# Substitutions at an antibody interface with 7,8-dihydroneopterin aldolase

The target is 7,8-dihydroneopterin aldolase from Pseudomonadota, and the binder is an antibody Fv with a heavy chain (HC) and a light chain (LC), each numbered sequentially.

Target sequence: MTLKNVLKLNSLRSETDLINKKSGYDLIFLNDFTLQANVGVYKHEKEKSQPIKINVVAKVRNPKKINDNNLQSVVCYNQISKKIKKIIKSGHTILLEKLAEKIFQECFKNKRIETMKIRLEKPEAIEGAAGAGIEVERSRIEK

Starting design: VH: EVQLVESGGGLVQPGGSLRLSCAASEFTFRFIIESWVRQAPGKGLEWVSVIYYLDSTNYADSVKGRFTISRDNSKNTLYLQMNSLRAEDTGVYYCARDVTPESVYWGQGTLVTVSS VL: DIQMTQSPSSLSASVGDRVTITCQASQDIDNYFNWYQQKPGKAPKLLIFDASSLQTGVPSRFSASGSGTDFTFTISSLQPEDIATYYCHQYDEDGETFGQGTRLEIK

All structures and binding outcomes described here were computed, not measured.

## HC V99I

The variant V99I, in CDR-H3 of HC, was predicted to bind better than the starting design, and it was carried forward. Val99 had only grazed target Lys111 and Arg140, and Ile99 kept just the light touch on Arg140. The gains lay elsewhere: HC Phe27 packed on target Lys143, HC Arg30 formed a backbone-to-backbone hydrogen bond with Glu142, and HC Tyr53 reached Phe104. The slightly larger hydrophobic side chain may have favored this arrangement, although its own contacts do not show how.

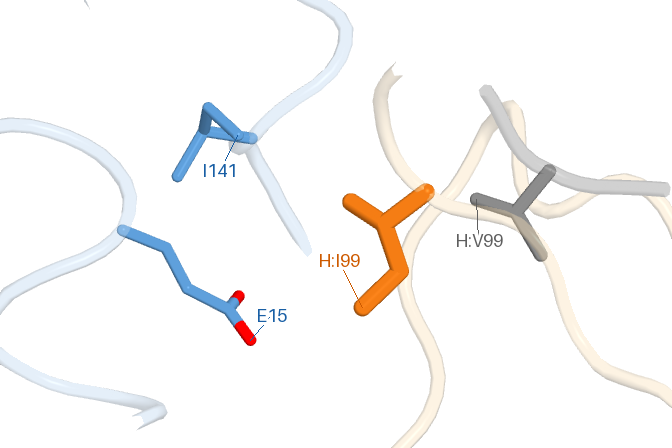
Close-up of HC V99I with target residues Glu15 and Ile141; the old side chain is gray, the new one orange and the target's residues blue. Each close-up shows one of several predicted models, with close polar atoms joined by dashes; some don't hold up in repeat predictions, and the text doesn't count them.

## HC Y53F

Y53F, in CDR-H2, ranked far worse in the predictions, and the best design so far was retained. Tyr53 had hydrogen-bonded to target Glu101, packed on Phe104 and Gln105, and made a backbone hydrogen bond to Gln105. With Phe53 the model could not place the interface with confidence, so new contacts cannot be read. Phenylalanine keeps the aromatic ring but lacks the hydroxyl, so loss of the polar link to Glu101 is a plausible reason.

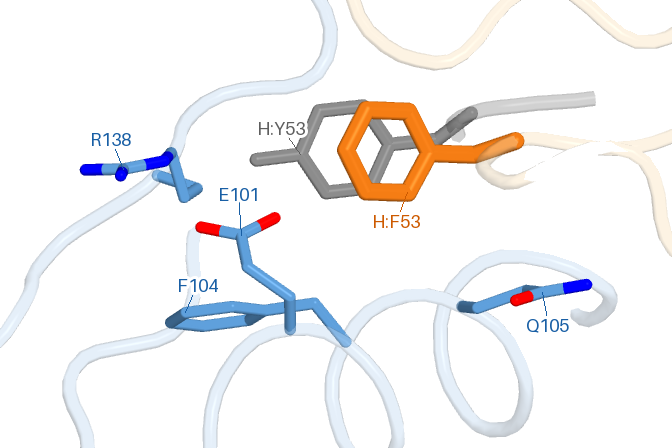
Close-up of HC Y53F with target residues Glu101, Phe104, Gln105 and Arg138.

## HC L54W

The neighboring substitution L54W was also tested alone. Its predicted binding was greatly reduced, and it was not kept. Leu54 had packed on target Gln105 and given it a backbone hydrogen bond. No reliable placement emerged for Trp54. Tryptophan is much bulkier than leucine, and the likeliest inference is that this spot against the target's helix had no room for it.

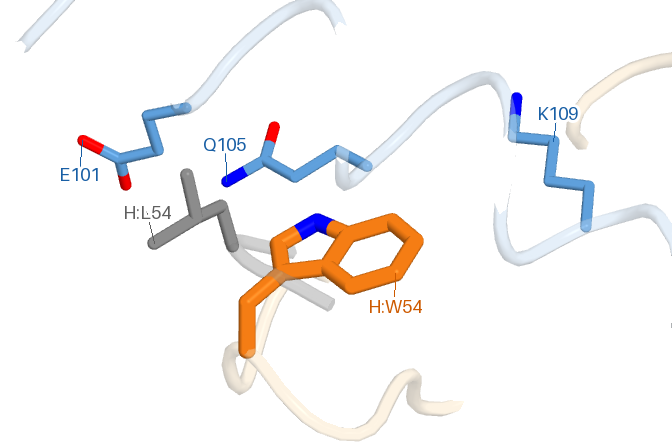
Close-up of HC L54W with target residues Glu101, Gln105 and Lys109.

## HC Y53W + HC P101S + LC N31E

This triple variant was predicted to bind far worse than the best design so far, which stayed in place. Before the change, HC Tyr53 bonded to target Glu101, HC Pro101 packed on Lys111 and Arg112, and LC Asn31 hydrogen-bonded to Arg112 through both backbone and side chain. None of the three new residues was placed confidently. Tryptophan, like phenylalanine, lacks tyrosine's hydroxyl, which may have contributed, but the three effects cannot be separated.

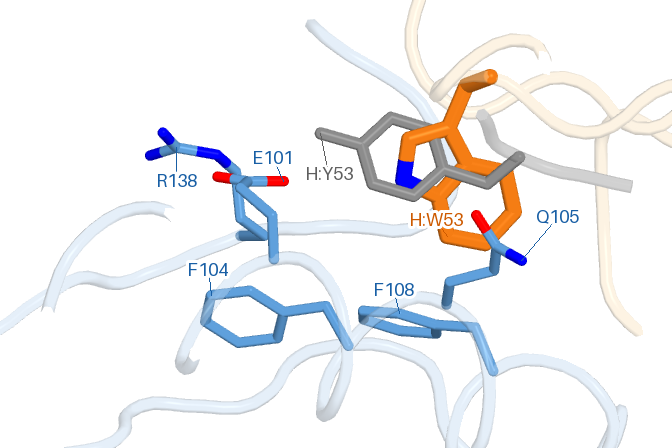
Close-up of HC Y53W with target residues Glu101, Phe104, Gln105, Phe108 and Arg138.

## HC T100V

T100V, in CDR-H3, ranked far worse by prediction and was set aside. Thr100 had only brushed target Lys111 and Arg140; Val100 brushed both and Arg61 as well. Two contacts disappeared at a distance: HC Phe27 on Lys143 and the HC Arg30 backbone bond with Glu142. Valine is close to threonine in size but has no hydroxyl, so a loss of polarity may matter. The direct contacts, however, do not explain so large a drop.

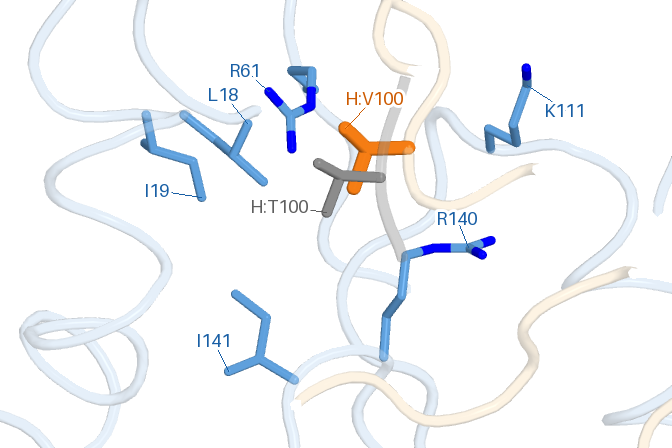
Close-up of HC T100V with target residues Leu18, Ile19, Arg61, Lys111, Arg140 and Ile141.

## HC Y52F + LC Y32R + LC Y91L

Replacing these three tyrosines together gave a variant predicted to bind far worse, so none of the substitutions was adopted. HC Tyr52 had packed on target Lys109, LC Tyr32 on Arg112 and LC Tyr91 on Lys111. The modelled complex was too uncertain to show what replaced those contacts. One possible penalty was the placing of LC Arg32 near the like-charged Arg112, but the variant does not isolate it.

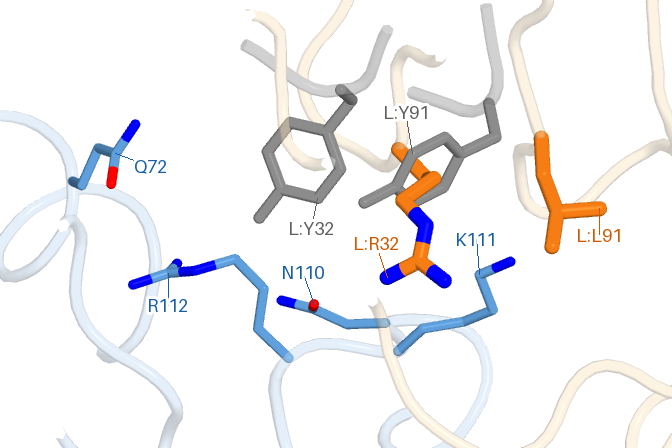
Close-up of LC Y32R and LC Y91L with target residues Gln72, Asn110, Lys111 and Arg112.

## HC P101T + LC Y32F + LC E96F

For this combination, predicted binding was again greatly reduced, and the best design so far was unchanged. HC Pro101 had packed on target Lys111 and Arg112, and LC Tyr32 on Arg112, while LC Glu96 had no steady target contact. The new side chains could not be located reliably. Exchanging acidic Glu96 for a hydrophobic ring removed a negative charge near a basic surface, which may have hurt, but no single substitution can be blamed.

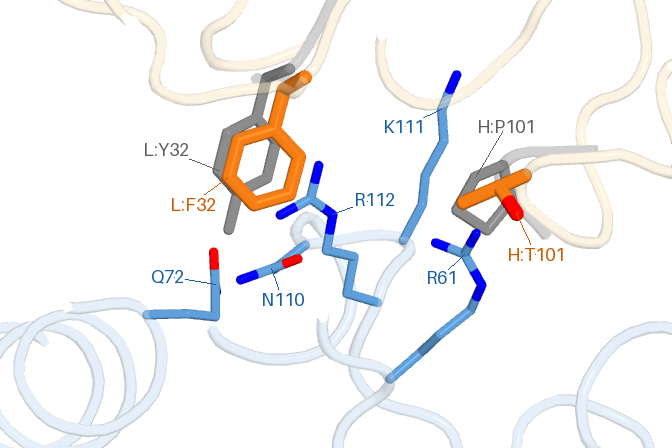
Close-up of LC Y32F and HC P101T, with the variant laid onto the earlier design's pose, and target residues Arg61, Gln72, Asn110, Lys111 and Arg112.

## HC S56E + LC D30G + LC N31S

This variant was predicted to bind better, and all three substitutions were carried forward. In CDR-H2, Ser56 had packed on target Gln105 and hydrogen-bonded to Lys109; Glu56 hydrogen-bonded to Gln105 and formed a salt bridge with Lys109, despite lying near the like-charged Glu106. In CDR-L1, Ser31 preserved both hydrogen bonds to Arg112 and added packing on Ser73, while residue 30 made only glancing contact before and after. HC Phe31 gained packing on Glu142 but lost its backbone bond to Arg140, and the Phe27–Lys143 and Tyr53–Phe104 contacts also vanished. The new salt bridge is a reasonable explanation, though not an isolated one.

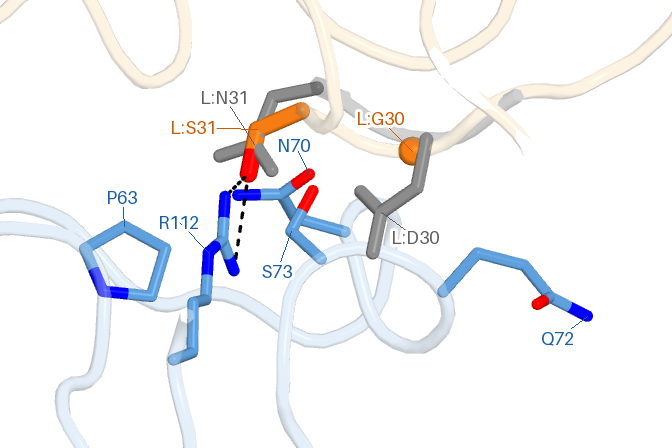
Close-up of LC N31S and LC D30G with target residues Pro63, Asn70, Gln72, Ser73 and Arg112.

## LC S31W

With S31W, predicted binding was essentially unchanged, and Ser31 was retained. Trp31 packed on target Asn62, Pro63, Gln72 and Arg112 and kept the backbone hydrogen bond to Arg112, but the side-chain bond to Arg112 and the packing on Ser73 were gone. HC Pro101 also gained packing on Arg61. Broader aromatic contact may have offset the lost polar one.

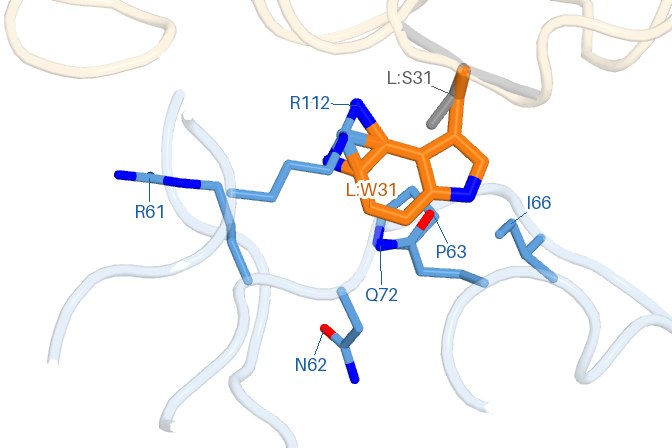
Close-up of LC S31W, with the old binder laid onto the new pose, and target residues Arg61, Asn62, Pro63, Ile66, Gln72 and Arg112.

## HC I32A

The substitution I32A, in CDR-H1, produced a variant that ranked better in the predictions and became the best design so far. Neither Ile32 nor Ala32 had a steady contact with the target. Elsewhere, HC Phe27 again packed on target Lys143 and HC Pro101 packed on Arg61. The smaller side chain may have acted through the shape of the binder's own loops, but the contacts leave the cause open.

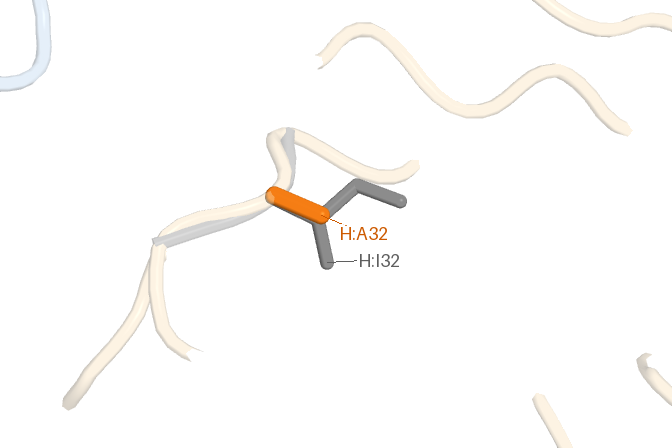
Close-up of HC I32A, with no target residue close enough to be drawn.

## LC Y32T

Y32T was predicted to bind about as well as the best design so far, and it was not adopted. Tyr32 had hydrogen-bonded to target Asn110 and packed on Asn110 and Arg112. Thr32 made no steady contact, and both hydrogen bonds from neighboring LC Ser31 to Arg112 were lost too. The contacts do not explain why these losses carried no predicted cost.

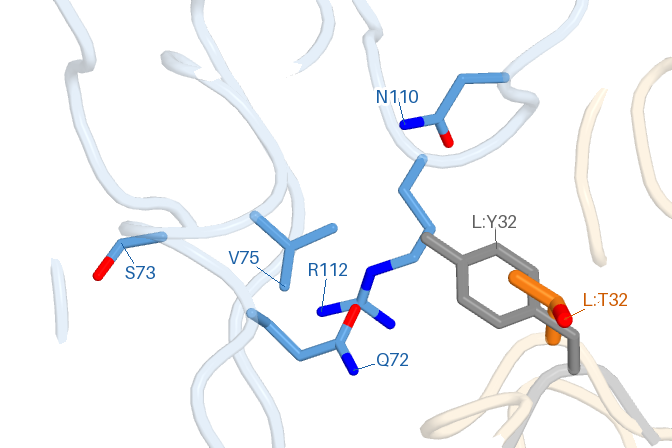
Close-up of LC Y32T with target residues Gln72, Ser73, Val75, Asn110 and Arg112.

## HC E56S + HC T100N + LC S31N

This triple variant left predicted binding unchanged, and the earlier residues were kept. Ser56 only grazed target Gln105 and Lys109, losing the salt bridge of Glu56. Asn100 packed on Arg61 where Thr100 had packed on Arg140, and LC Asn31 retained both hydrogen bonds to Arg112. The whole pose shifted: HC Tyr53 gained packing on Phe104, Phe108 and Arg140, while HC Phe27 lost Lys143 and HC Phe31 lost Phe104. Those gains may have compensated for the missing charge pair.

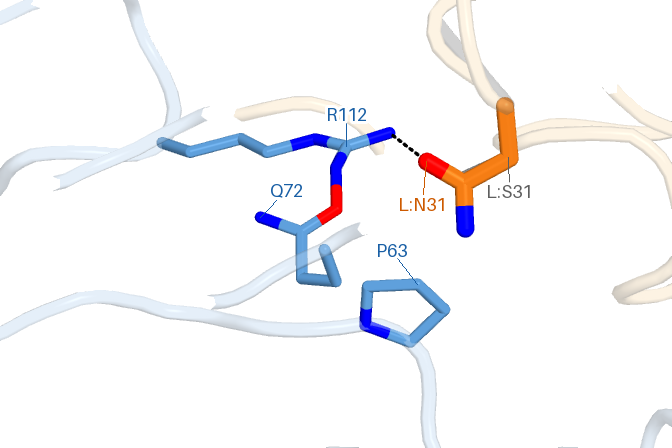
Close-up of LC S31N, with the old binder laid onto the new pose, and target residues Pro63, Gln72 and Arg112.

## LC S31N

Tested alone, S31N likewise showed no meaningful change in predicted binding, and Ser31 stayed. Asn31 made the same backbone and side-chain hydrogen bonds to target Arg112; the only recorded loss was packing of LC Tyr32 on Asn110. Both residues are small and polar, which fits their apparent interchangeability.

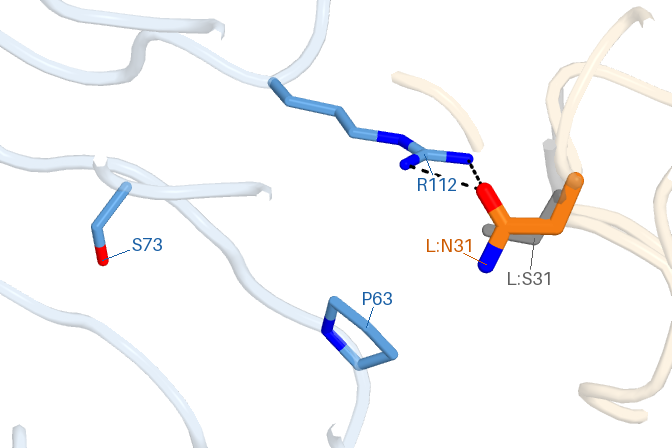
Close-up of LC S31N with target residues Pro63, Ser73 and Arg112.

## HC P101R

P101R was predicted to bind far worse, and Pro101 was retained. Pro101 had packed on target Arg61 and Lys111. Arg101 gained a hydrogen bond to Tyr25 and a salt bridge with Glu114, but it sat close to the like-charged Arg61. LC Asp50 and Asp92 gained salt bridges with Arg61 and Arg112, while HC Ile99 and LC Ser31 lost their backbone bonds to Arg140 and Arg112. Adding positive charge to a basic area probably outweighed the new contacts.

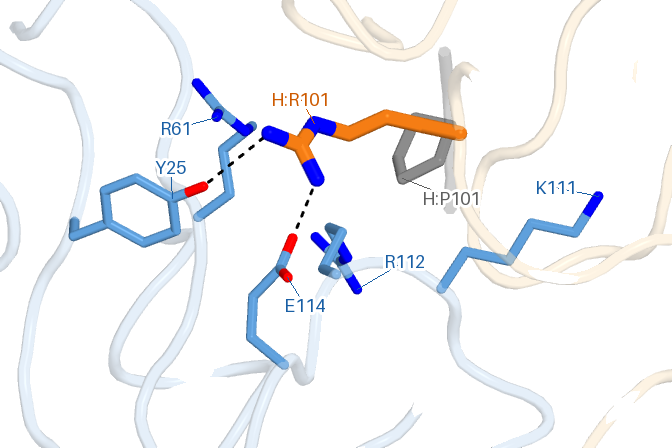
Close-up of HC P101R with target residues Tyr25, Arg61, Lys111, Arg112 and Glu114.

## HC F31L + HC Y52S + HC L54D

This variant ranked far worse by prediction, and none of its substitutions was carried forward. Phe31 had packed broadly on target Phe104, Phe108, Arg138, Ser139, Arg140 and Glu142; Tyr52 had packed on Gln105 and Lys109, and Leu54 on Glu101, Lys102 and Gln105. No trustworthy placement was obtained for the replacements. All three shrank or removed hydrophobic surface, a likely shared weakness, but their separate costs are unknown.

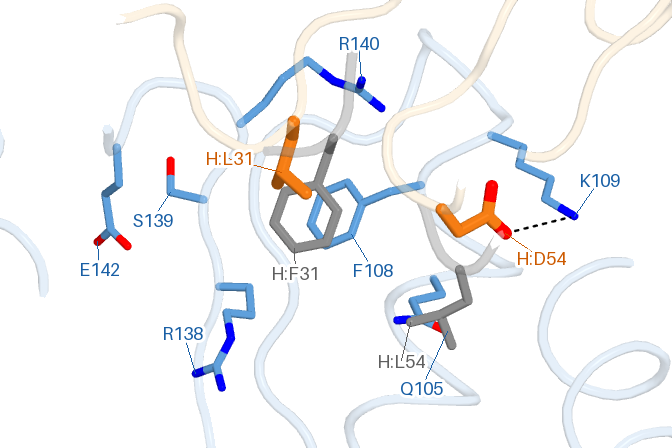
Close-up of HC F31L and HC L54D with target residues Gln105, Phe108, Lys109, Arg138, Ser139, Arg140 and Glu142.

## HC F27Y + HC R30S + LC S31R

Here predicted binding was far worse, so the best design so far remained. HC Tyr27 lost the packing of Phe27 on target Lys143, and HC Ser30 lost the salt bridge and backbone bond that Arg30 had made with Glu142. LC Arg31 packed on Gln72 but gave up both hydrogen bonds to Arg112, and LC Asp50 lost its salt bridge there. Loss of charge pairing is a plausible cause, shared among the substitutions.

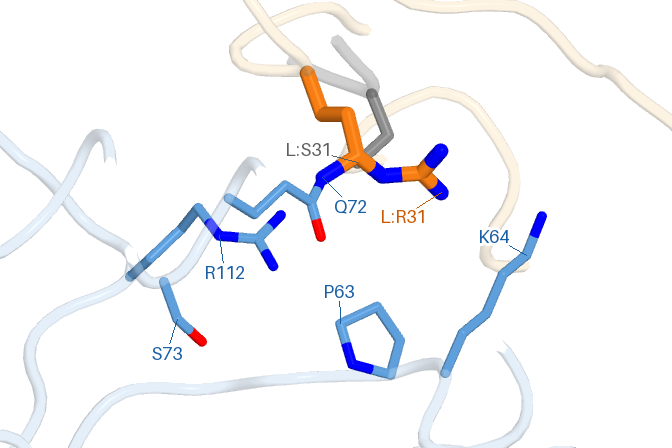
Close-up of LC S31R with target residues Pro63, Lys64, Gln72, Ser73 and Arg112.

## HC F29W + HC F31M + HC Y52L

The combination was predicted to bind far worse than the best design so far and was rejected. Trp29 kept packing on target Ile141 and Lys143, added Glu142, and hydrogen-bonded to the backbone of Ile141. Leu52 still packed on Gln105 and Lys109. Met31, however, touched only Phe108 and Arg140, far fewer residues than Phe31. Losing that aromatic surface may have been costly, though the variant does not prove it.

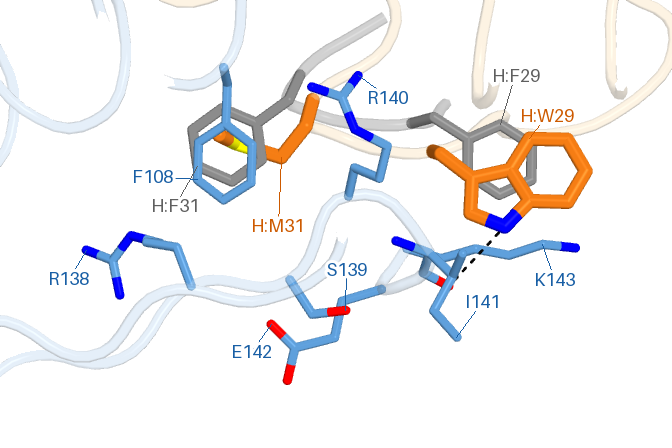
Close-up of HC F31M and HC F29W with target residues Phe108, Arg138, Ser139, Arg140, Ile141, Glu142 and Lys143.

## The final design

The best design overall was the one reached with I32A. It combined HC I32A, S56E and V99I with LC D30G and N31S, and was predicted to bind far better than the starting design. Its modelled interface was only moderately confident.

Final design: VH: EVQLVESGGGLVQPGGSLRLSCAASEFTFRFAIESWVRQAPGKGLEWVSVIYYLDETNYADSVKGRFTISRDNSKNTLYLQMNSLRAEDTGVYYCARDITPESVYWGQGTLVTVSS VL: DIQMTQSPSSLSASVGDRVTITCQASQDIGSYFNWYQQKPGKAPKLLIFDASSLQTGVPSRFSASGSGTDFTFTISSLQPEDIATYYCHQYDEDGETFGQGTRLEIK

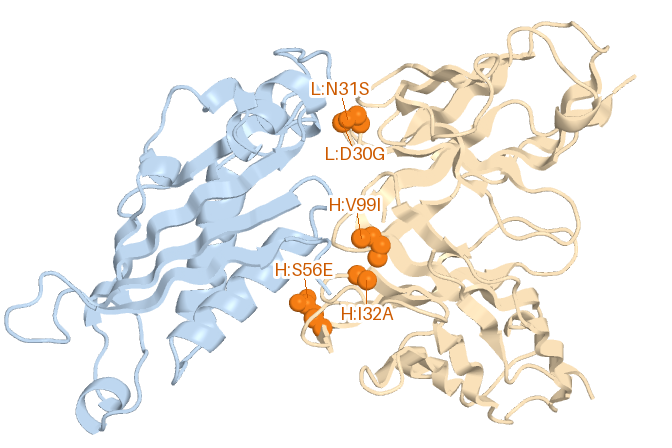
The whole final complex, with the target pale blue, the binder pale orange, and the side chains that differ from the start shown as orange spheres.

## What this target wants from a binder

The predictions favor a binder that sets aromatic and hydrophobic side chains against the target's helix while meeting its many basic residues with acidic ones. On HC, Tyr53 is the clearest requirement: its ring and hydroxyl serve Glu101 and Gln105, and phenylalanine alone was heavily penalized. Leu54 should stay modest in size, since tryptophan alone fared badly. Phe31 offers broad packing from Phe104 to Glu142; leucine and methionine appeared there only in failing combinations, so the case for phenylalanine is suggestive.

In CDR-H3, the predictions favor isoleucine at 99 and proline at 101, where arginine should be avoided near Arg61. Valine is disfavored at 100; asparagine was tolerated there, but only within a combination. Alanine is favored at HC 32, for reasons the contacts do not reveal.

Acidic residues suit the basic surface: in the final model, HC Asp98 pairs with Lys111, HC Glu102 with Arg61, LC Asp50 with Arg112 and LC Glu93 with Lys83. These four were never varied, so their importance is inferred. HC Glu56 pairs with Lys109, yet returning it to serine within a triple variant cost nothing, so its value remains uncertain.

LC is more forgiving at two positions. Serine, asparagine and tryptophan at 31 were predicted to perform alike, and threonine could replace Tyr32. Charged residues at LC 31 and arginine at LC 32 appeared only in failing combinations, so caution is advisable there, not a firm rule.